# Mutating a minibinder against a Rhizobium BON domain-containing protein

The target was a BON domain-containing protein from Rhizobium, possibly a single domain of it.

Target sequence: MSFEPESLAHDQLANVQAAVSMEPELESSSISVSMVGRSVLLEGNVADYGDREKATAIAALIAGPENVSDRMRDRDEMASTSPTQE

Starting binder sequence: NLSLPAQRRMQRQLRELIRRIKRWKKGQSKEVRDAARIIINHLKRILKIKDKEKALKYLNAVLSELMNAAQHIEPEFYIFYYMLLEIYDSVANQ

Predicted complex (target, then binder):
């Protein structure tokens, strides 16, 4: 069975989604995984920078470090950009 | 959906693979050890899976981790990729 570009991209997305799901430290995070061209895009909220780093490391392991885009926010970043009380 | 004998066979095979990666990684660079740790942790997660389709899904994700680690980090990861592929095929034929 030969791999085709569309099939490979679909497998890659599914594999990153599964790998993130397997990671116990990320269970409380809300990470969305999508494809932009050949790159994996990570979005959503993680508890801290350590969880963000773990999620990107997992995605990089599957897609290659040059093919990962990190748009996640940790708790500190969410606090700095939230329309908070005065 | 895996029978108990199939679960035990998969678990035995996975534990042997984990042991070999753990022993092998001790002599490797930090980059290689970090990748191996991710892979080991995910293999350990699969040990607890009883559903055949979930097991195959997670096994396929680890196959992808191993293939890309072999291509981009350290070619010796291909040894473990082929070992896991045999485990995958064994589970798929249950």
């Amino acid at each position: 069975m030969s791999f085709e570009p569309e099939s490979l991209a679909h497998d890659q997305l599914a594999n990153v989604q599964a790998a993130v799901s397997m990671e116990p430290e990320l269970e409380s995070s809300s990470i969305s995984v999508s494809m932009v061209g050949r790159s994996v895009l990570l979005e959503g909220n993680v508890a801290d920078y350590g969880d963000r780093e773990k999620a990107t490391a997992i995605a990089a392991l599957i897609a290659g470090p040059e093919n990962v885009s990190d748009r996640m926010r940790d708790r500190d970043e969410m606090a700095s950009t939230s329309p908070t009380q005065e | 959906n895996l029978s108990l004998p199939a679960q035990r066979r998969m678990q035995r095979q996975l534990r042997e693979l984990i042991r070999r990666i753990k022993r092998w990684k001790k002599g490797q660079s930090k980059e290689v050890r970090d990748a191996a740790r991710i892979i080991i942790n995910h293999l350990k997660r699969i040990l607890k899976i009883k559903d055949k389709e979930k097991a195959l899904k997670y096994l396929n994700a680890v196959l992808s981790e191993l293939m890309n680690a072999a291509q981009h980090i350290e070619p010796e990861f291909y040894i473990f990729y082929y070992m896991l592929l045999e485990i995958y095929d064994s589970v798929a034929n249950q």

All structures and binding effects described here were computed, and only experiments could confirm them.

## 1. R45T

R45, in the binder's second helix, lay against target M22. With R45T, the binder was predicted to bind much more tightly than the starting design. Threonine kept that contact and added a hydrogen bond to the backbone of M22, probably because its short side chain held a hydroxyl at a suitable distance. This mutant became the working design.

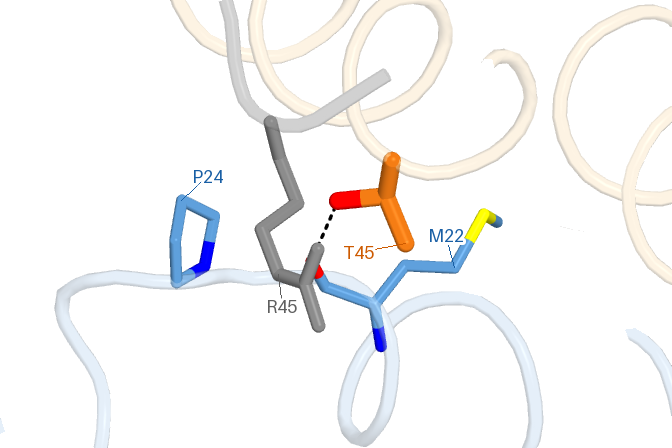
R45T beside target M22 and P24, with the old side chain gray, the new one orange and target residues blue. Each close-up shows one of several predicted models, with close polar atoms joined by dashes; only those that persist from model to model count as bonds in the text.

## 2. H42M

Binder H42, also in helix 2, touched target A19, M22, E23 and I58, and hydrogen-bonded to E23 and the A19 backbone. After H42M, the binder showed a large predicted loss in affinity relative to the working design. The mutant could not be placed reliably on the target. Methionine could plausibly supply nonpolar contact but could not replace histidine's hydrogen bonds, and H42 stayed.

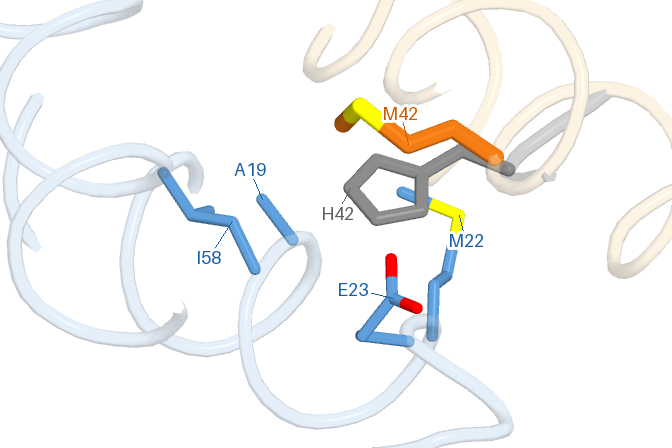
H42M laid onto the earlier pose, with target A19, M22, E23 and I58.

## 3. A61H

In helix 3, binder A61 rested against target N15. Introduced into the working design, A61H was a major setback for predicted binding and was dropped. No dependable model of the complex emerged. A likely explanation was that a space suited to a methyl group could not hold a ring.

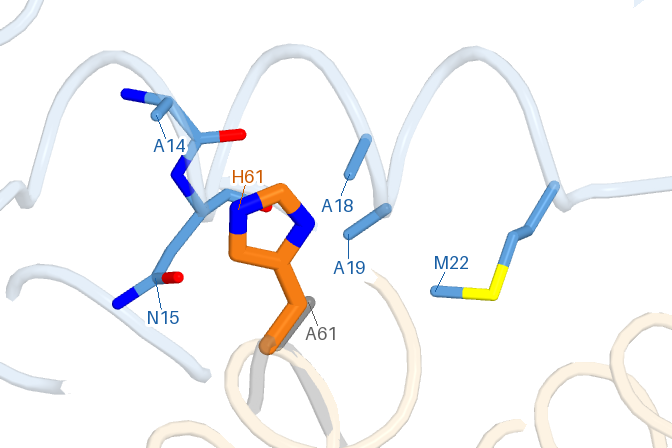
A61H overlaid on the earlier pose, near target N15, A18 and A19.

## 4. H42E

This mutation put glutamate in place of the binder histidine that hydrogen-bonded to target A19 and E23. The H42E mutant's modelled grip was far looser than the working design's, and it was set aside. Its position on the target was uncertain. Like methionine, glutamate lacked histidine's hydrogen-bond donors, and its negative charge may also have repelled E23.

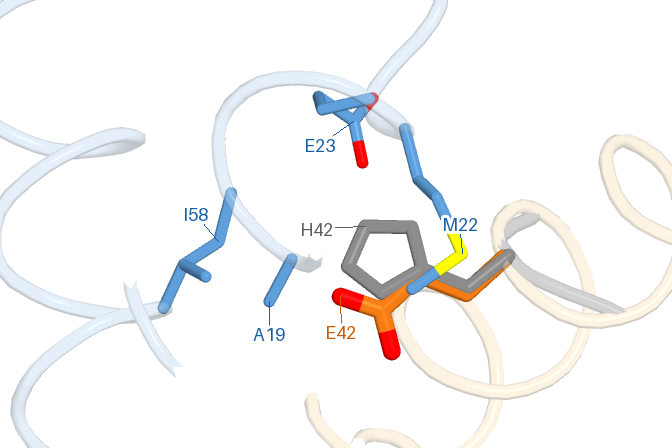
H42E superimposed on the earlier pose, among target A19, M22, E23 and I58.

## 5. E65G

Binder E65, in helix 3, leaned on target L61 and I62. The E65G mutant was predicted to be a much worse binder than the working design, so E65 remained. Glycine only grazed those residues, and binder N68 lost its packing against I62, although binder S64 gained a hydrogen bond to the I62 backbone. Removing the side chain probably uncovered a nonpolar patch, and glycine may also have weakened the helix.

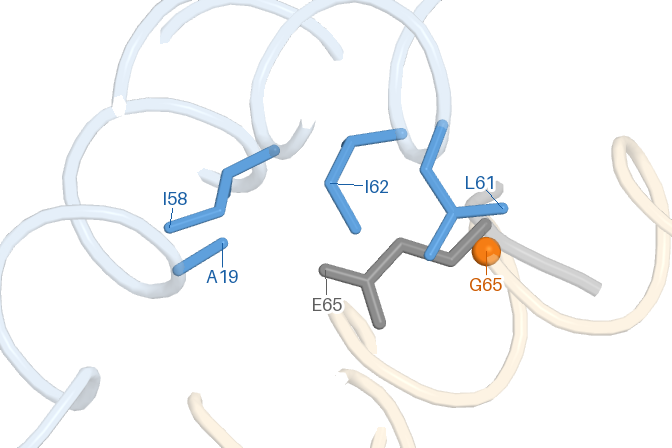
E65G with target A19, I58, L61 and I62.

## 6. N60Y

Binder N60, in helix 3, touched target L8 and A9 and hydrogen-bonded to N15 and the L8 backbone. With N60Y, the binder was expected to bind more tightly. Tyrosine exchanged those interactions for a hydrogen bond to target D11 and packing against D11 and N15. Its broad ring and far-reaching hydroxyl apparently outweighed the bonds given up. N60Y joined R45T in the working design.

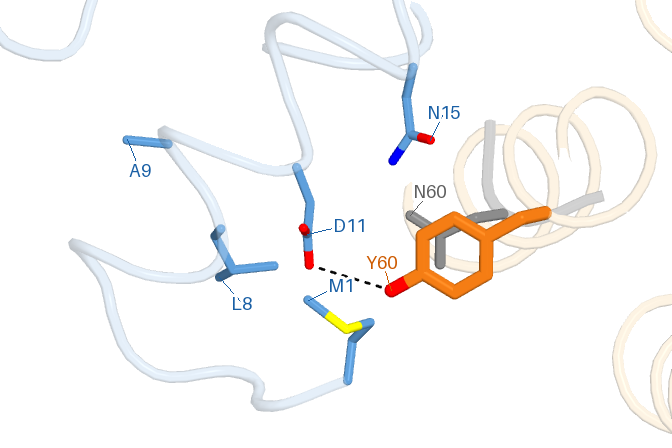
N60Y near target L8, A9, D11 and N15.

## 7. A69R

Further along helix 3, binder A69 made only glancing contact with target L61. After A69R, computed affinity fell far below that of the working design, and the mutation was discarded. There was no trustworthy bound arrangement to inspect. Arginine may have been too long and too charged for a position beside the target's nonpolar helix face.

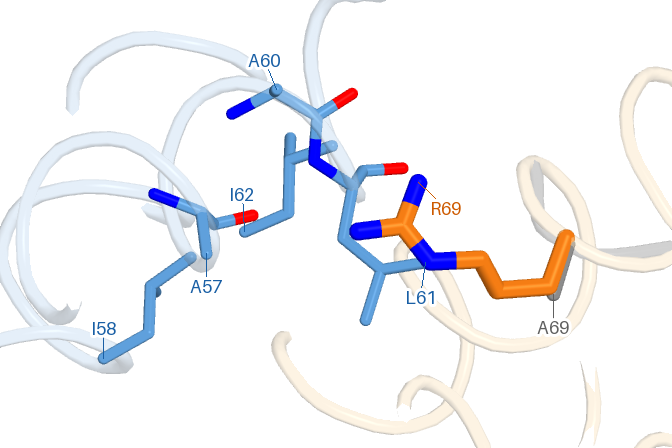
A69R laid onto the earlier pose, near target A60, L61 and I62.

## 8. N41F

Binder N41, in helix 2, hydrogen-bonded to target E23 and touched P24, both in a loop. Introducing N41F was a setback for predicted binding, and asparagine was retained. Phenylalanine still met P24 but lost the bond to E23. New contacts from binder Y60 and M67 to target L8 did not make up the difference, suggesting that the polar link mattered.

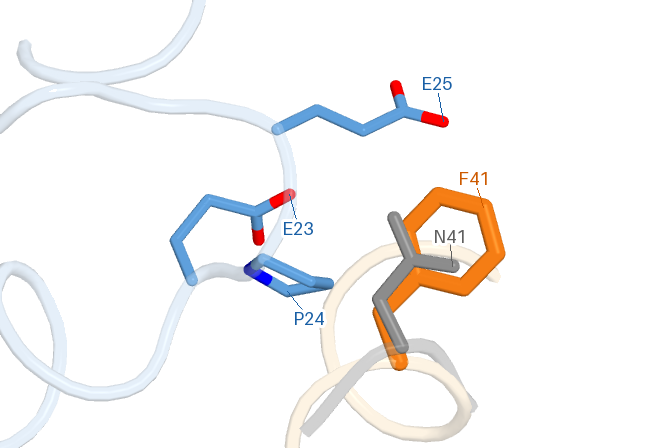
N41F beside target E23, P24 and E25.

## 9. E65L

Leucine replaced binder E65, which lay across target L61 and I62. The E65L mutant's predicted grip was much looser than the working design's, and it was not kept. Leucine might seem a natural partner for these nonpolar residues, yet no reliable complex was obtained, leaving the cause unclear. Glutamate's unbranched stem or its charged tip may have been needed.

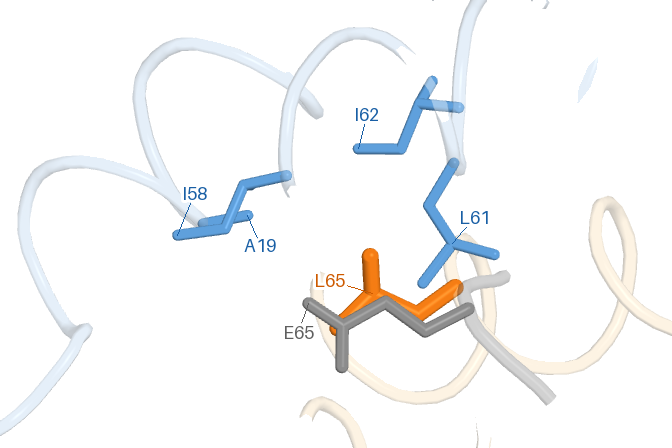
E65L with target A19, I58, L61 and I62.

## 10. N41I

Here isoleucine replaced binder N41, the partner of target E23 and P24. The N41I mutant was computed to be a worse binder than the working design and was left behind. Contact with P24 survived, but the E23 hydrogen bond disappeared, as did packing of binder I38 on target I58 and of binder H42 on E23. Two differently shaped nonpolar replacements thus pointed to a need for hydrogen bonding here.

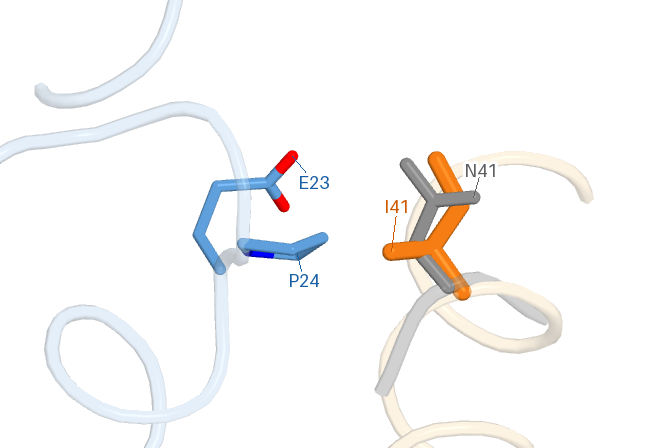
N41I next to target E23 and P24.

## 11. K57G

Binder K57, in helix 3, just brushed target A18. With K57G, the binder was predicted to bind far less tightly, so lysine stayed. The mutant's placement on the target was unresolved, and so faint a contact hardly explained the loss. Glycine's flexibility may have unsettled the helix carrying binder Y58, Y60 and A61.

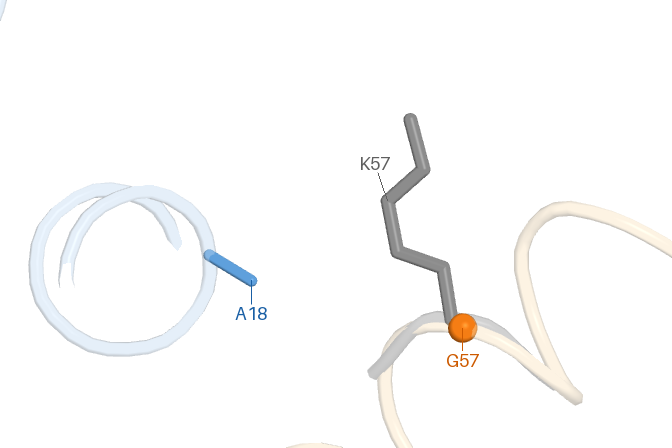
K57G overlaid on the earlier pose, beside target A18.

## 12. A55K

Binder A55, also in helix 3, had no persistent contact with the target. After A55K, the binder showed a steep drop in predicted affinity, and the mutation was rejected. Lysine made no lasting contact either. Binder N68 gained contact with target L61, but binder I39 lost it, and binder I46 and V62 lost target M22. The effect was presumably indirect, perhaps through altered packing between the binder's helices.

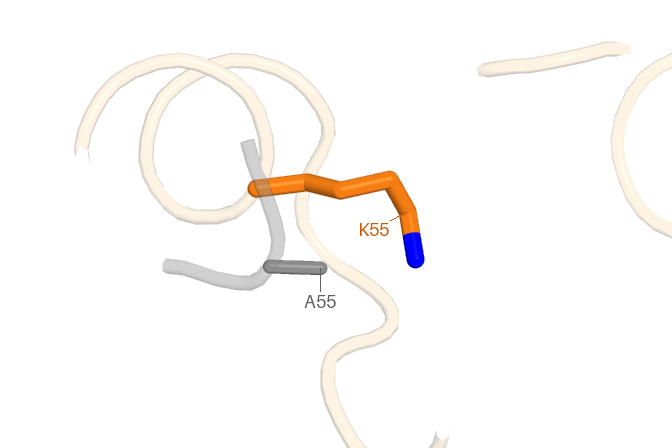
A55K, with no target residue near enough to be drawn.

## 13. I46S

In helix 2, binder I46 pressed against target M22. Introduced into the working design, I46S was a severe setback for modelled binding and was not carried forward. Serine made no steady target contact, the binder shifted, and its I38 and I39 lost target I58 and L61, respectively. Isoleucine's nonpolar bulk probably helped seat the whole helix.

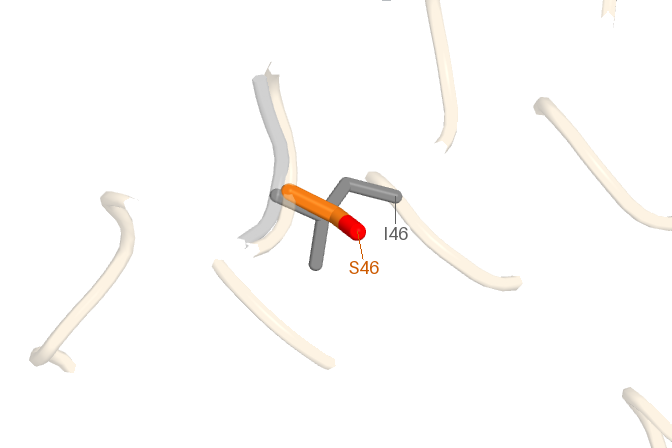
I46S with the old binder laid onto the new pose and no target residue close enough to draw.

## 14. N68Y

Binder N68, in helix 3, touched target I62 and hydrogen-bonded to its backbone. The N68Y mutant's predicted grip was tighter than before. Tyrosine gave up that bond and lay against target L61 and G64, while binder Y60, S64 and M67 all gained contact with target L8. The ring seemed to suit the end of the target helix, and the added packing elsewhere may have contributed. The working design became R45T/N60Y/N68Y.

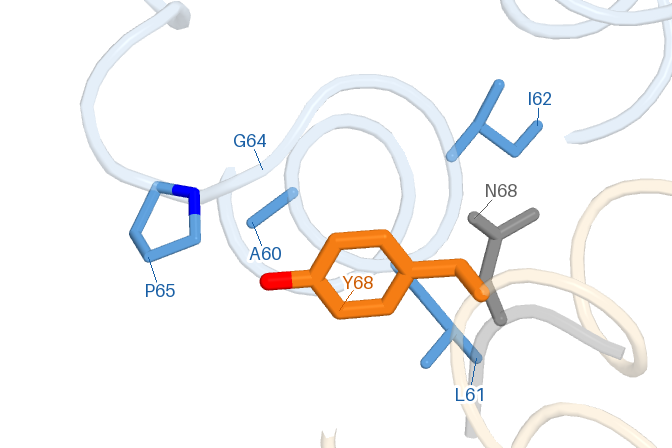
N68Y near target L61, I62, G64 and P65.

## 15. E65N

Asparagine took the place of binder E65, which still contacted target L61 and I62. The E65N mutant was expected to be a far worse binder than the working design and was dropped. Both local contacts remained, but binder S64 lost target L8 and binder Y88 lost target M1. The local contacts did not explain the result, although all three substitutions were consistent with a need for glutamate's reach or charge.

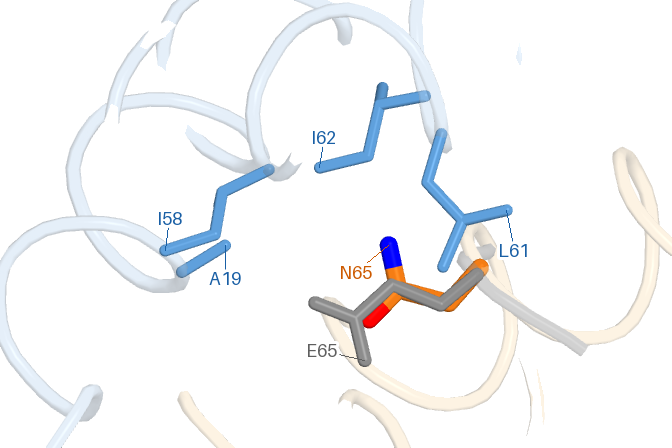
E65N with target A19, I58, L61 and I62.

## 16. A61H

Binder A61, still against target N15, was changed to histidine in the design that now carried Y60 and Y68. With A61H, the binder was predicted to bind much less tightly, and alanine was kept. Once more, no convincing bound structure resulted. The tyrosines had apparently done nothing to relieve the suspected crowding.

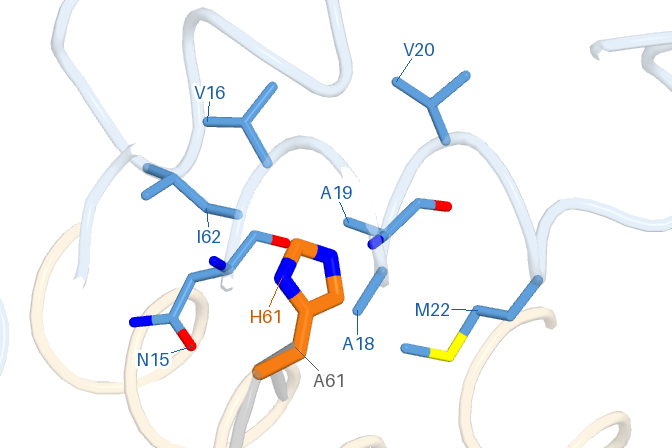
A61H superimposed on the earlier pose, near target N15, A18, A19 and M22.

## 17. Y68V

Binder Y68 covered target L61 and G64. After Y68V, the binder showed a loss in computed affinity relative to the working design, which kept its tyrosine. Valine touched target L61 and I62 but not G64, and binder S64 lost target L8. Like the original asparagine, valine was probably too short to span the surface that the ring reached.

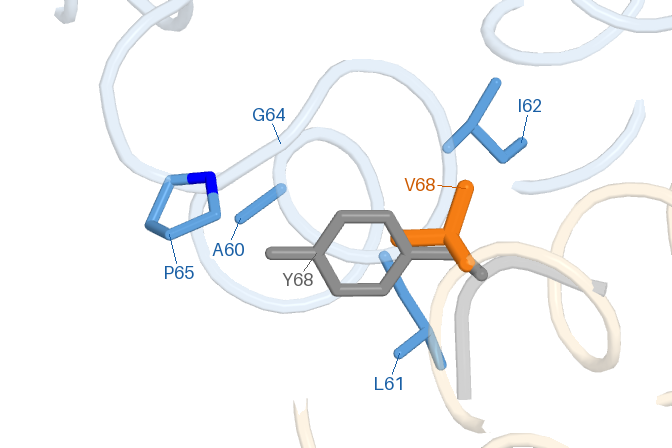
Y68V beside target L61, I62, G64 and P65.

## 18. A61Y

Tyrosine replaced binder A61 at its contact with target N15. Introducing A61Y was a large setback for predicted binding, and the working design stood. As with histidine, the mutant could not be positioned with confidence, again suggesting too little room. The same side chain favored at binder position 60 thus appeared unsuitable one residue along, where the helix pointed it in another direction.

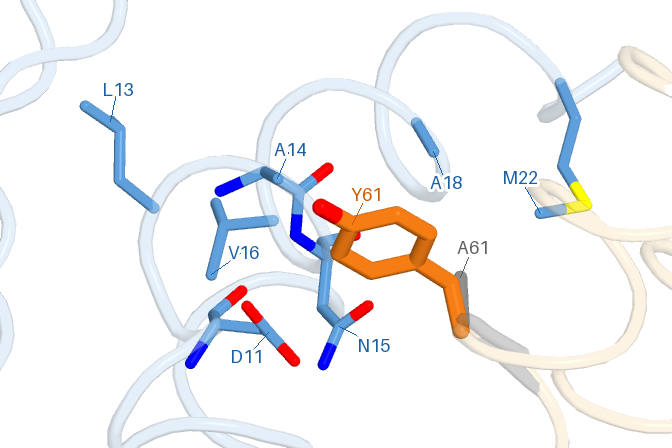
A61Y laid onto the earlier pose, near target A14, N15 and A18.

## What the predictions favored

The best design was R45T/N60Y/N68Y. It was predicted to bind far better than the starting design, and its interface was modelled with confidence.

Final binder sequence: NLSLPAQRRMQRQLRELIRRIKRWKKGQSKEVRDAARIIINHLKTILKIKDKEKALKYLYAVLSELMYAAQHIEPEFYIFYYMLLEIYDSVANQ

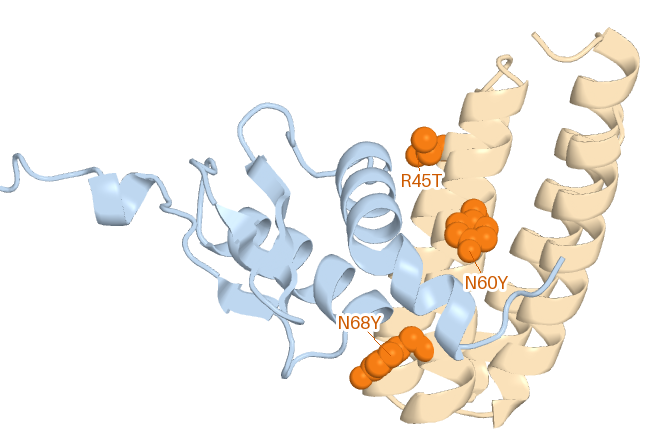
The final complex, with the target pale blue, the binder pale orange and the side chains changed by R45T/N60Y/N68Y as orange spheres.

On binder helix 2, the predictions favored hydrogen bonds surrounded by nonpolar packing. N41 and H42 bonded to target E23, while H42 and the short, hydroxyl-bearing T45 bonded to the target backbone at A19 and M22, respectively. Binder I46, joined by Y58 and V62 from helix 3, gathered around target M22, and binder A35, I38 and I39 met target L61.

On helix 3, they favored tyrosine at position 60, reaching target F3, L8, D11 and N15, and at position 68, covering target L61 and G64. Between these, binder position 61 did best with a small alanine and position 65 with glutamate. Binder Y81, L85 and Y88 in helix 4 also contacted target F3, though their importance was not tested.

The predictions argued against removing hydrogen-bond donors at binder positions 41 and 42, shrinking I46 to a polar residue, replacing E65, or putting glycine in helix 3. They also disfavored bulky replacements for binder A55, A61 and A69, even where the alanine had made little or no contact with the target.